Student: The target is a Clostridia protein containing the N-terminal domain of the ATP synthase F1 delta/epsilon subunit. The binder is an antibody Fv, numbered sequentially along each chain.

Target: MANMQLTIVTPSGLEYDGEAEFVRVRATTGDVAILPKHIDYAAALGRGRAKIVADGKPREADIDGGMLIVSQDKVEILTSNFLWTE

Starting design: VH: QVQLVQSGAEVKKPGSSVKVSCKASGGSFSNHAFSWVRQAPGQGLEWMGGIFPSYGTTNYAQKFQGRVTITADESTSTAYMELSSLRSEDTAVYYCARERTVPGVDDPYYSIGIDIWGQGTTVTVSS VL: QSALTQPASVSASPGQSITISCTGTSSDEDFNLSVSWYQQHPGKAPKLLIFDYRDRPSGVSHRFSGSKSGNTASLTISGLQAEDEADYYCSSYGLDKRWVFGTGTKVTVL

Computed backbone of the complex, before any changes:
């Protein structure tokens, strides 16, 4: 089972810490999707709707600004503006 | 304005094969995913498979695995679907369509809808 | 494989609202990445109405809206008009990059 380890961090703490099968975020250059077994990647986040799929279940959130850091099987989102919407 | 124009109607005998073409014009071909969807008379839509031409990756519905081959020719902006071992239940209108996609970091895409549809190609299988 | 379940038909008078359900056959797997909705008039190719659960393509009336709750997606048509009489299909797209269509719903405007 190929999964990523996803953390979502805000100044108030961890909003998510667990496995994910799929992550989509709005980078400043447009929407981008991250799946397991990806290359290293980093991007500045813009304002937009994120999608996270874990255990086959999609969740959505609003993110405005921050950073996305992808290293091997780890994905980290650092943002001060995070709200689960679904 | 992107348009998908498909080859003309075909009448085929059981056991034979059919190859339907789908030419894209007025827009990009290589960086988009394309689907094939069929509809038997009076029936619903049935997804057969798709291709992302620039990566050459294909996916097929389980039902058609082994009978369908989807290919693309970037130089002519044309996708093809070939269905073999035809039976009377394969009588249908066959649509090609371009998918609306989001790029992935390493993975060429994921899809969020099937956006632009060709006019359809009627294939009739009869003895 | 298994089609997503939709009601066979729905009817209402002009000006009313209708909602068409689309339910997966196995709990969450059918809605892993996206759901879309299509309108098809007789003899015509399908037309995309809603993508990614609730987003409308340019040129699609705001009378069409989409939503999702659990294993069910819904299309709502408000202010029903005669031209809305058509067949409607949902489709889901999963992590395996495969589409599955719903069984279709015939909408009749009374």
């Amino acid at each position: 089972m190929a999964n990523m380890q996803l953390t979502i961090v805000t100044p108030s703490g961890l909003e998510y810490d667990g496995e994910a099968e799929f992550v989509r975020v709005r980078a400043t250059t447009g929407d981008v999707a991250i799946l397991p077994k990806h290359i290293d990647y980093a991007a500045a986040l813009g304002r937009g709707r994120a999608k996270i799929v874990a255990d086959g279940k999609p969740r959505e959130a609003d993110i405005d600004g921050g950073m996305l850091i992808v290293s091997q099987d780890k994905v980290e989102i650092l943002t001060s503006n995070f709200l689960w919407t679904e | 304005q992107v348009q998908l124009v498909q080859s003309g109607a075909e009448v085929k005998k059981p056991g034979s094969s059919v190859k339907v073409s789908c030419k894209a014009s007025g827009g990009s071909f290589s960086n988009h995913a394309f689907s094939w969807v069929r509809q038997a008379p009076g029936q619903g839509l049935e997804w057969m498979g798709g291709i992302f031409p620039s990566y050459g990756t294909t996916n097929y519905a389980q039902k058609f695995q082994g009978r369908v081959t989807i290919t693309a020719d970037e130089s002519t902006s044309t996708a093809y679907m070939e269905l073999s071992s035809l039976r009377s239940e394969d009588t249908a209108v066959y649509y090609c369509a371009r998918e609306r996609t989001v790029p992935g970091v390493d993975d060429p895409y994921y899809s969020i809808g099937i956006d632009i549809w060709g006019q359809g190609t009627t294939v009739t299988v009869s003895s | 494989q298994s089609a997503l379940t939709q009601p066979a038909s729905v009817s209402a008078s002009p000006g009313q609202s209708i909602t068409i359900s689309c339910t997966g056959t196995s709990s969450d797997e059918d809605f892993n990445l996206s759901v879309s909705w299509y309108q098809q008039h007789p003899g015509k190719a399908p037309k995309l109405l809603i993508f990614d659960y609730r987003d409308r393509p340019s040129g699609v009336s705001h009378r069409f809206s989409g939503s999702k709750s659990g294993n069910t997606a819904s299309l709502t048509i408000s202010g029903l008009q005669a031209e809305d009489e058509a067949d409607y299909y949902c489709s889901s797209y999963g992590l395996d990059k495969r589409w599955v269509f719903g069984t279709g719903t015939k909408v009749t405007v009374l």

How does the starting design sit?

Tutor: All structures and outcomes here are computed predictions, and real binding may differ. CDR-H3 lies against a target strand, where heavy-chain P103 and V105 form backbone-to-backbone hydrogen bonds with target A33. Heavy-chain Y110 and light-chain L33 and L95 gather around target F22. In CDR-L2, light-chain D52, R54 and D55 face a charged patch made of target R24, R49, K51 and E60.

Student: The first step is heavy-chain G104A, at a glycine that only grazes target V32 and A33. I claim the variant and the starting design are predicted to bind about equally. True or false?

Tutor: True, so the starting design remains the current lead. Alanine rests against target A33, but that small contact seems to add little here.

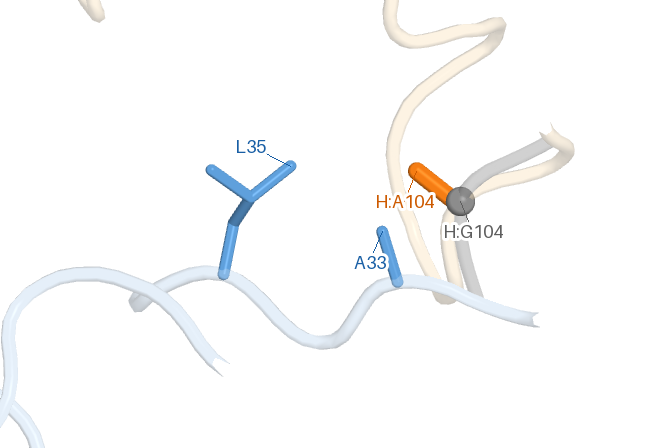
Heavy-chain G104A beside target A33 and L35, with the old side chain gray, the new one orange and target residues blue. Only one of the repeated predictions is pictured each time, with dashes for its possible hydrogen bonds; a bond that most other predictions lack is treated as absent in the text.

Student: Heavy-chain D106 lies against target H38 and I39 and hydrogen-bonds to the I39 backbone. Is D106L tolerated without loss of predicted affinity?

Tutor: No, predicted affinity falls, and aspartate stays. The variant cannot be placed reliably on the target, so there are no contacts to interpret. This position may prefer a small polar side chain to a larger, greasy one.

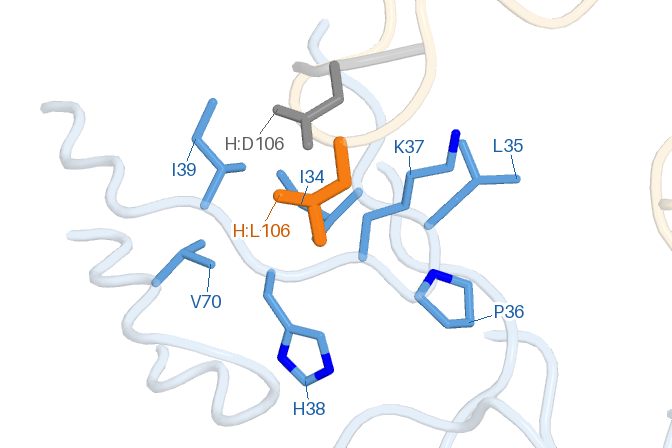
Heavy-chain D106L among target residues including K37, H38 and I39.

Student: Heavy-chain D106T replaces the same aspartate. I claim it is a better predicted binder than the current lead. Agree or disagree?

Tutor: Disagree; it comes out about equal and is not kept. Threonine touches target K37 and I39 without the backbone hydrogen bond, and light-chain R54 settles against target R49. That hydrogen bond therefore looks dispensable, and size or polarity may better explain leucine's result.

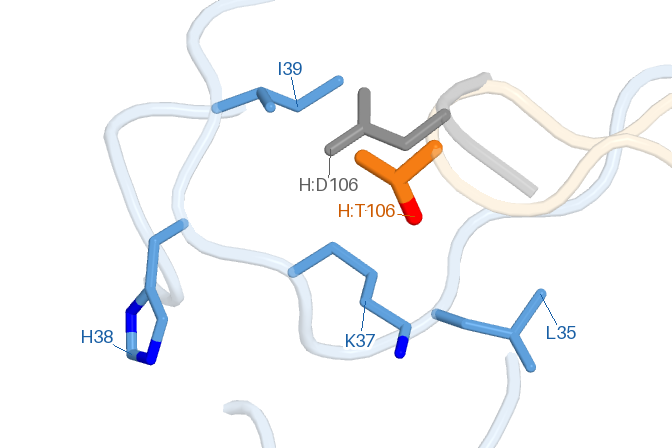
Heavy-chain D106T with target L35, K37, H38 and I39.

Student: Heavy-chain P108D replaces a proline with no consistent target contact. True or false: modelled binding stays about the same?

Tutor: False; the variant is predicted to bind better and becomes the current lead. The aspartate lies against target L35, while heavy-chain D106 loses contact with target H38. Removing proline may let the loop settle differently, and a negative charge plausibly suits nearby target K37.

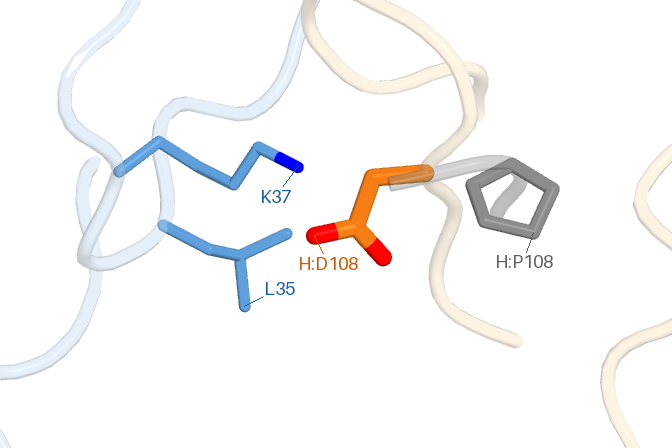
Heavy-chain P108D beside target L35 and K37.

Student: The next step pairs heavy-chain V105F with light-chain L95Y. The valine nestles among target I34, I39 and Y41, and the leucine meets target E21 and F22. Is the pair predicted to be tolerated?

Tutor: No, computed affinity drops, and neither is kept. Phenylalanine touches target V32, H38, I39 and Y41, but loses I34 and the backbone bond to A33. Tyrosine keeps leucine's partners and adds target M1 and L35. Elsewhere, heavy-chain D108 leaves target L35, and light-chain Y53 meets target K51. The phenylalanine ring may pry CDR-H3 off the strand, though either replacement could be responsible.

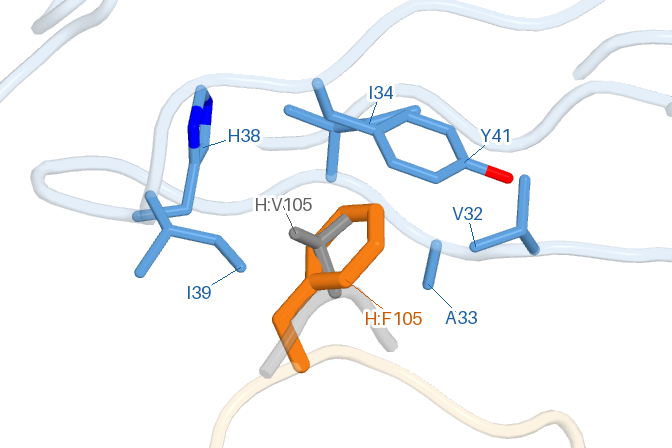
Heavy-chain V105F among target residues including A33, I34, I39 and Y41.

Student: In heavy-chain P103Y/Y109I, the original proline bonds through its backbone to target A33, and the original tyrosine has no stable target partner. I claim predicted binding improves. Do you agree?

Tutor: I disagree; it is predicted to worsen, so the current lead stands. No dependable bound arrangement emerges. Proline may hold the loop in shape for backbone pairing, but this step cannot separate the two replacements.

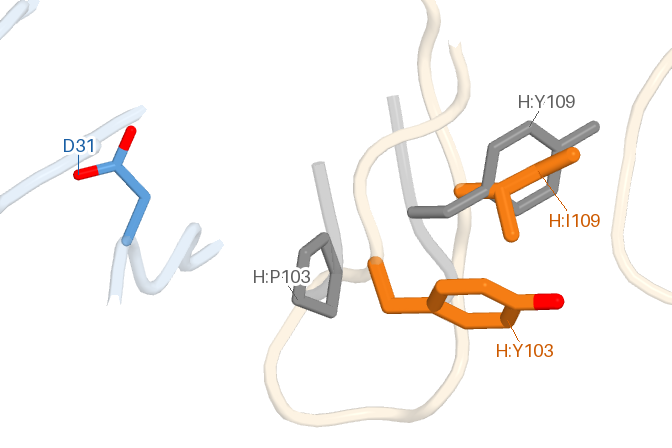
Heavy-chain P103Y/Y109I with target D31.

Student: Heavy-chain Y109F changes only that unengaged tyrosine. True or false: it and the current lead are expected to bind about equally?

Tutor: True, and tyrosine stays. Phenylalanine also makes no lasting target contact, so the hydroxyl seems unimportant. Whether the ring matters remains open.

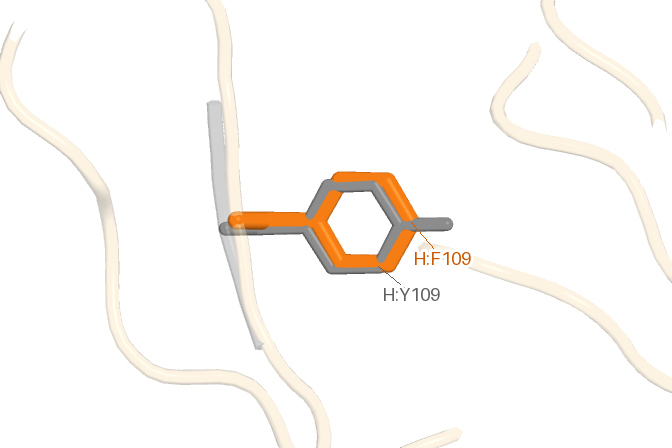
Heavy-chain Y109F, with no target residue close enough to be drawn.

Student: Heavy-chain Y110 presses on target F22, R24 and A33 and hydrogen-bonds to R24. Is Y110I tolerated without loss of modelled affinity?

Tutor: Yes, and modelled affinity even improves greatly, making this the current lead. Isoleucine keeps target F22 and A33 but releases R24. Light-chain Y53 gains a hydrogen bond to target K51, while light-chain D52 loses its salt bridge to that lysine and heavy-chain V105 loses its backbone bond to target A33. A compact hydrophobic side chain may fit better beside target F22, though the contacts alone do not explain so large a gain.

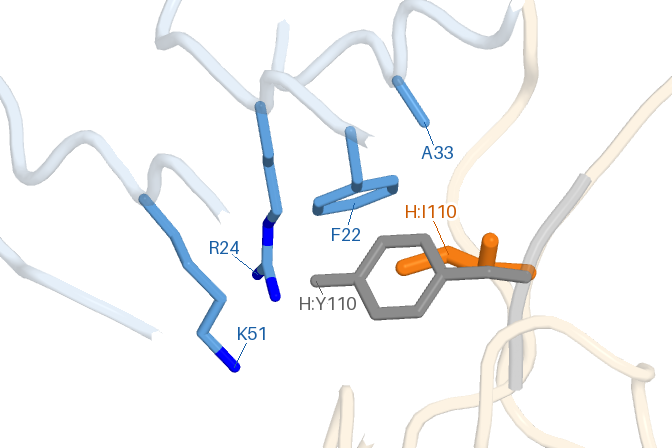
Heavy-chain Y110I with target F22, R24, A33 and K51.

Student: Now heavy-chain G104A comes with light-chain W99F. The glycine skims target V32 and A33, and the tryptophan has no regular target contact. I claim this is a better predicted binder. Agree or disagree?

Tutor: Agree, and both replacements enter the current lead. Alanine touches target A33 and L35, while phenylalanine remains unengaged. Heavy-chain V105 regains its backbone bond to target A33 as heavy-chain I110 leaves that residue. Heavy-chain V102 and D108 reach target R24 and K37, respectively. Alanine alone was neutral earlier, so the gain could reflect its changed surroundings, an indirect effect of light-chain W99F, or both.

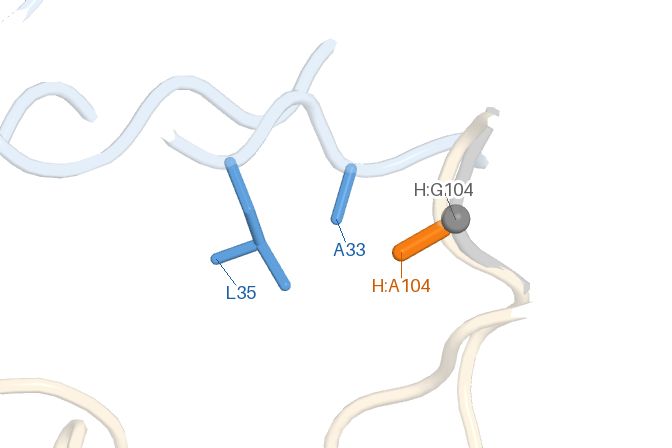
Heavy-chain G104A next to target A33 and L35.

Student: Heavy-chain I112G removes a side chain that just brushes target R24. True or false: computed binding is about equal to the current lead's?

Tutor: True, and the replacement is not carried forward. Glycine has no persistent target contact, and heavy-chain V102 loses target R24 and V32. Light-chain D52 recovers its salt bridge with target K51 but approaches the like-charged target E60. These changes may roughly cancel.

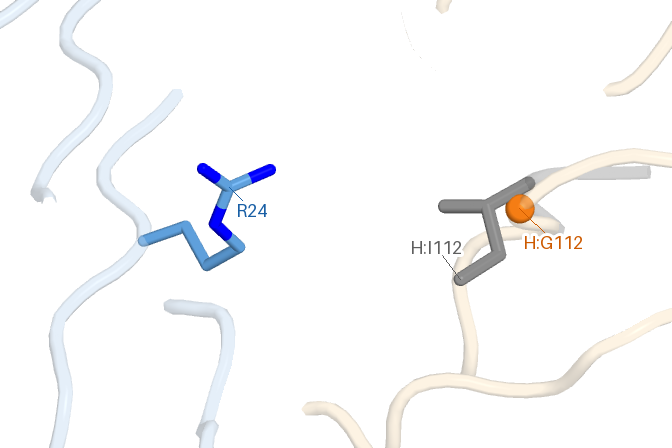
Heavy-chain I112G near target R24.

Student: What about light-chain R54D/L95W? The arginine forms salt bridges with target E60 and E86 while sitting near target R49, and the leucine touches target E21 and F22. Is predicted affinity preserved?

Tutor: No, it falls steeply in the prediction, and the current lead stays. The binder shifts on the target. Aspartate pairs with target K51 but lies near negative E60, and tryptophan sits on target L35 and P36. Heavy-chain I110 gains target A33 and L35, while heavy-chain D106 and D108 lose packing against the target's L35 to K37 stretch. Either charge reversal or added bulk could be disrupting the fit.

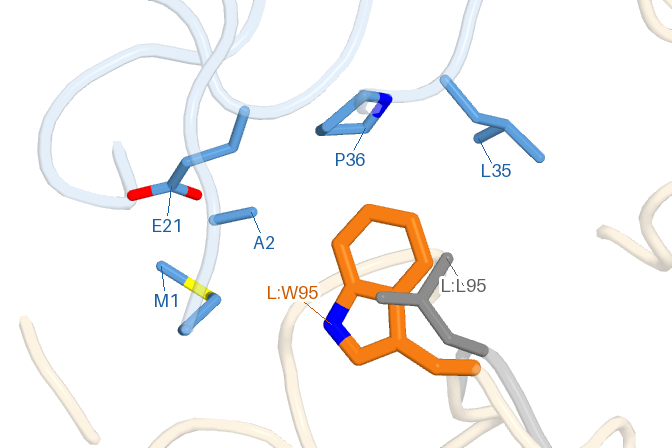
Light-chain L95W, with the old binder laid onto the new pose, near target M1, A2, E21, L35 and P36.

Student: Heavy-chain V105W, on its own, replaces the valine that bonds to target A33 and contacts I34, I39 and Y41. I claim modelled binding improves. Do you agree?

Tutor: I disagree; it is predicted to be far worse, so valine stays. Tryptophan keeps the backbone bond and target I39 and Y41, and even adds a hydrogen bond to the backbone of target D40. Like phenylalanine, however, it loses target I34. This suggests a hydrophobic site shaped for a small branched residue, where an extra hydrogen bond cannot make up for poor fit.

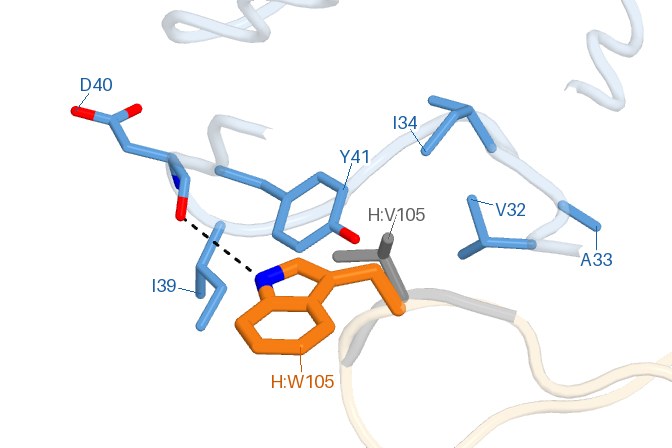
Heavy-chain V105W among target residues including I34, I39, D40 and Y41.

Student: Heavy-chain A104N/D108W replaces the alanine against target A33 and L35, and the aspartate that touches target L35 and now forms a salt bridge with K37. True or false: expected binding is about unchanged?

Tutor: False; expected binding is much weaker, and neither is kept. Asparagine hydrogen-bonds to the backbone of target A33, but tryptophan finds no stable partner. Heavy-chain V105 loses its backbone bond and target I34, and heavy-chain D106 loses target K37. Asparagine may compete with the backbone pairing, and losing the salt bridge may also hurt, but their shares are unknown.

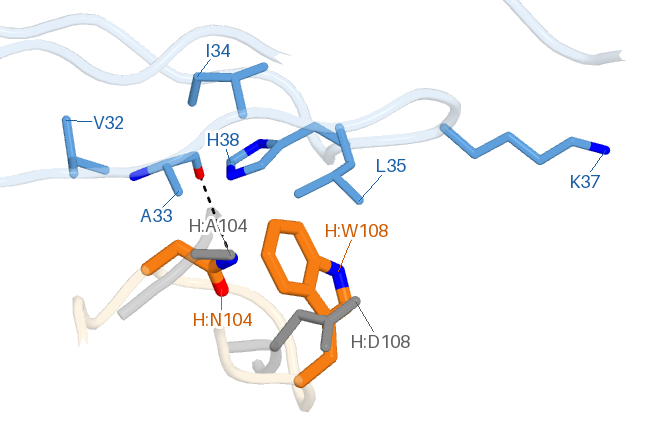
Heavy-chain A104N/D108W with target residues including A33, I34, L35 and K37.

Student: In the current lead, light-chain Y53 makes only glancing contact with target K51. Is Y53D predicted to be tolerated?

Tutor: Yes, and predicted affinity improves, so this becomes the current lead. Aspartate forms a salt bridge with target K51. It also sits near negative target E60, and light-chain K68 comes close to target K51, but the new attraction apparently outweighs these repulsions.

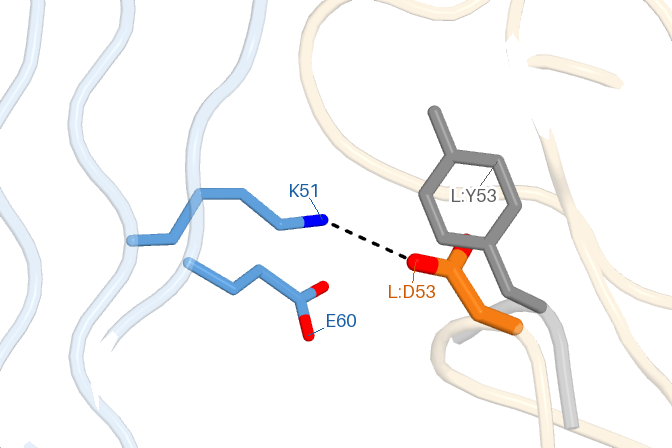
Light-chain Y53D beside target K51 and E60.

Student: Light-chain E29V replaces a glutamate that scarcely reaches target G56. I claim it is a better predicted binder than the current lead. Agree or disagree?

Tutor: Disagree; predicted binding is about equal, and glutamate stays. Valine makes no sustained target contact, so this peripheral position probably contributes little.

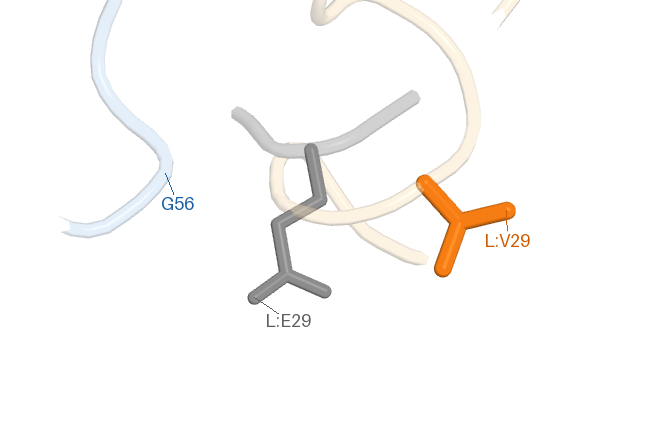
Light-chain E29V near target G56.

Student: Which design ranks best overall?

Tutor: The one carrying heavy-chain G104A/P108D/Y110I and light-chain Y53D/W99F. It is predicted to bind far better than the start, with a confidently modelled interface.

Final design: VH: QVQLVQSGAEVKKPGSSVKVSCKASGGSFSNHAFSWVRQAPGQGLEWMGGIFPSYGTTNYAQKFQGRVTITADESTSTAYMELSSLRSEDTAVYYCARERTVPAVDDDYISIGIDIWGQGTTVTVSS VL: QSALTQPASVSASPGQSITISCTGTSSDEDFNLSVSWYQQHPGKAPKLLIFDDRDRPSGVSHRFSGSKSGNTASLTISGLQAEDEADYYCSSYGLDKRFVFGTGTKVTVL

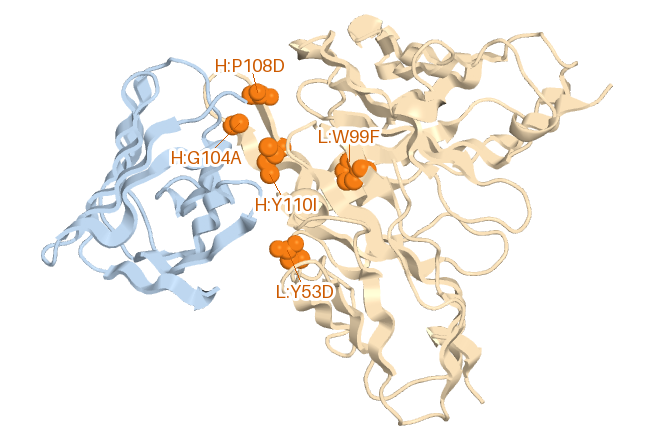
The whole final complex, with the target pale blue, the binder pale orange and side chains that differ from the start as orange spheres.

Student: So what does this target want from a binder?

Tutor: The predictions favor a CDR-H3 that pairs its backbone with target A33 through heavy-chain P103 and V105, with that compact valine fitted against target I34, I39 and Y41. Around it, they favor a small residue at heavy-chain 104, a small polar one at 106, and aspartate at 108 near target L35 and K37.

At target F22, they favor aliphatic side chains: isoleucine at heavy-chain 110, alongside light-chain L33 and L95. The charged patch suits complementary partners, with light-chain D52 facing target R24, light-chain D53 facing target K51, and light-chain R54 facing target E60.

They argue against large aromatics at heavy-chain 105 and leucine at 106. Aromatics at heavy-chain 103 or 108 or light-chain 95 also look risky, as do heavy-chain A104N and Y109I and light-chain R54D, although each of these appears only in a paired replacement.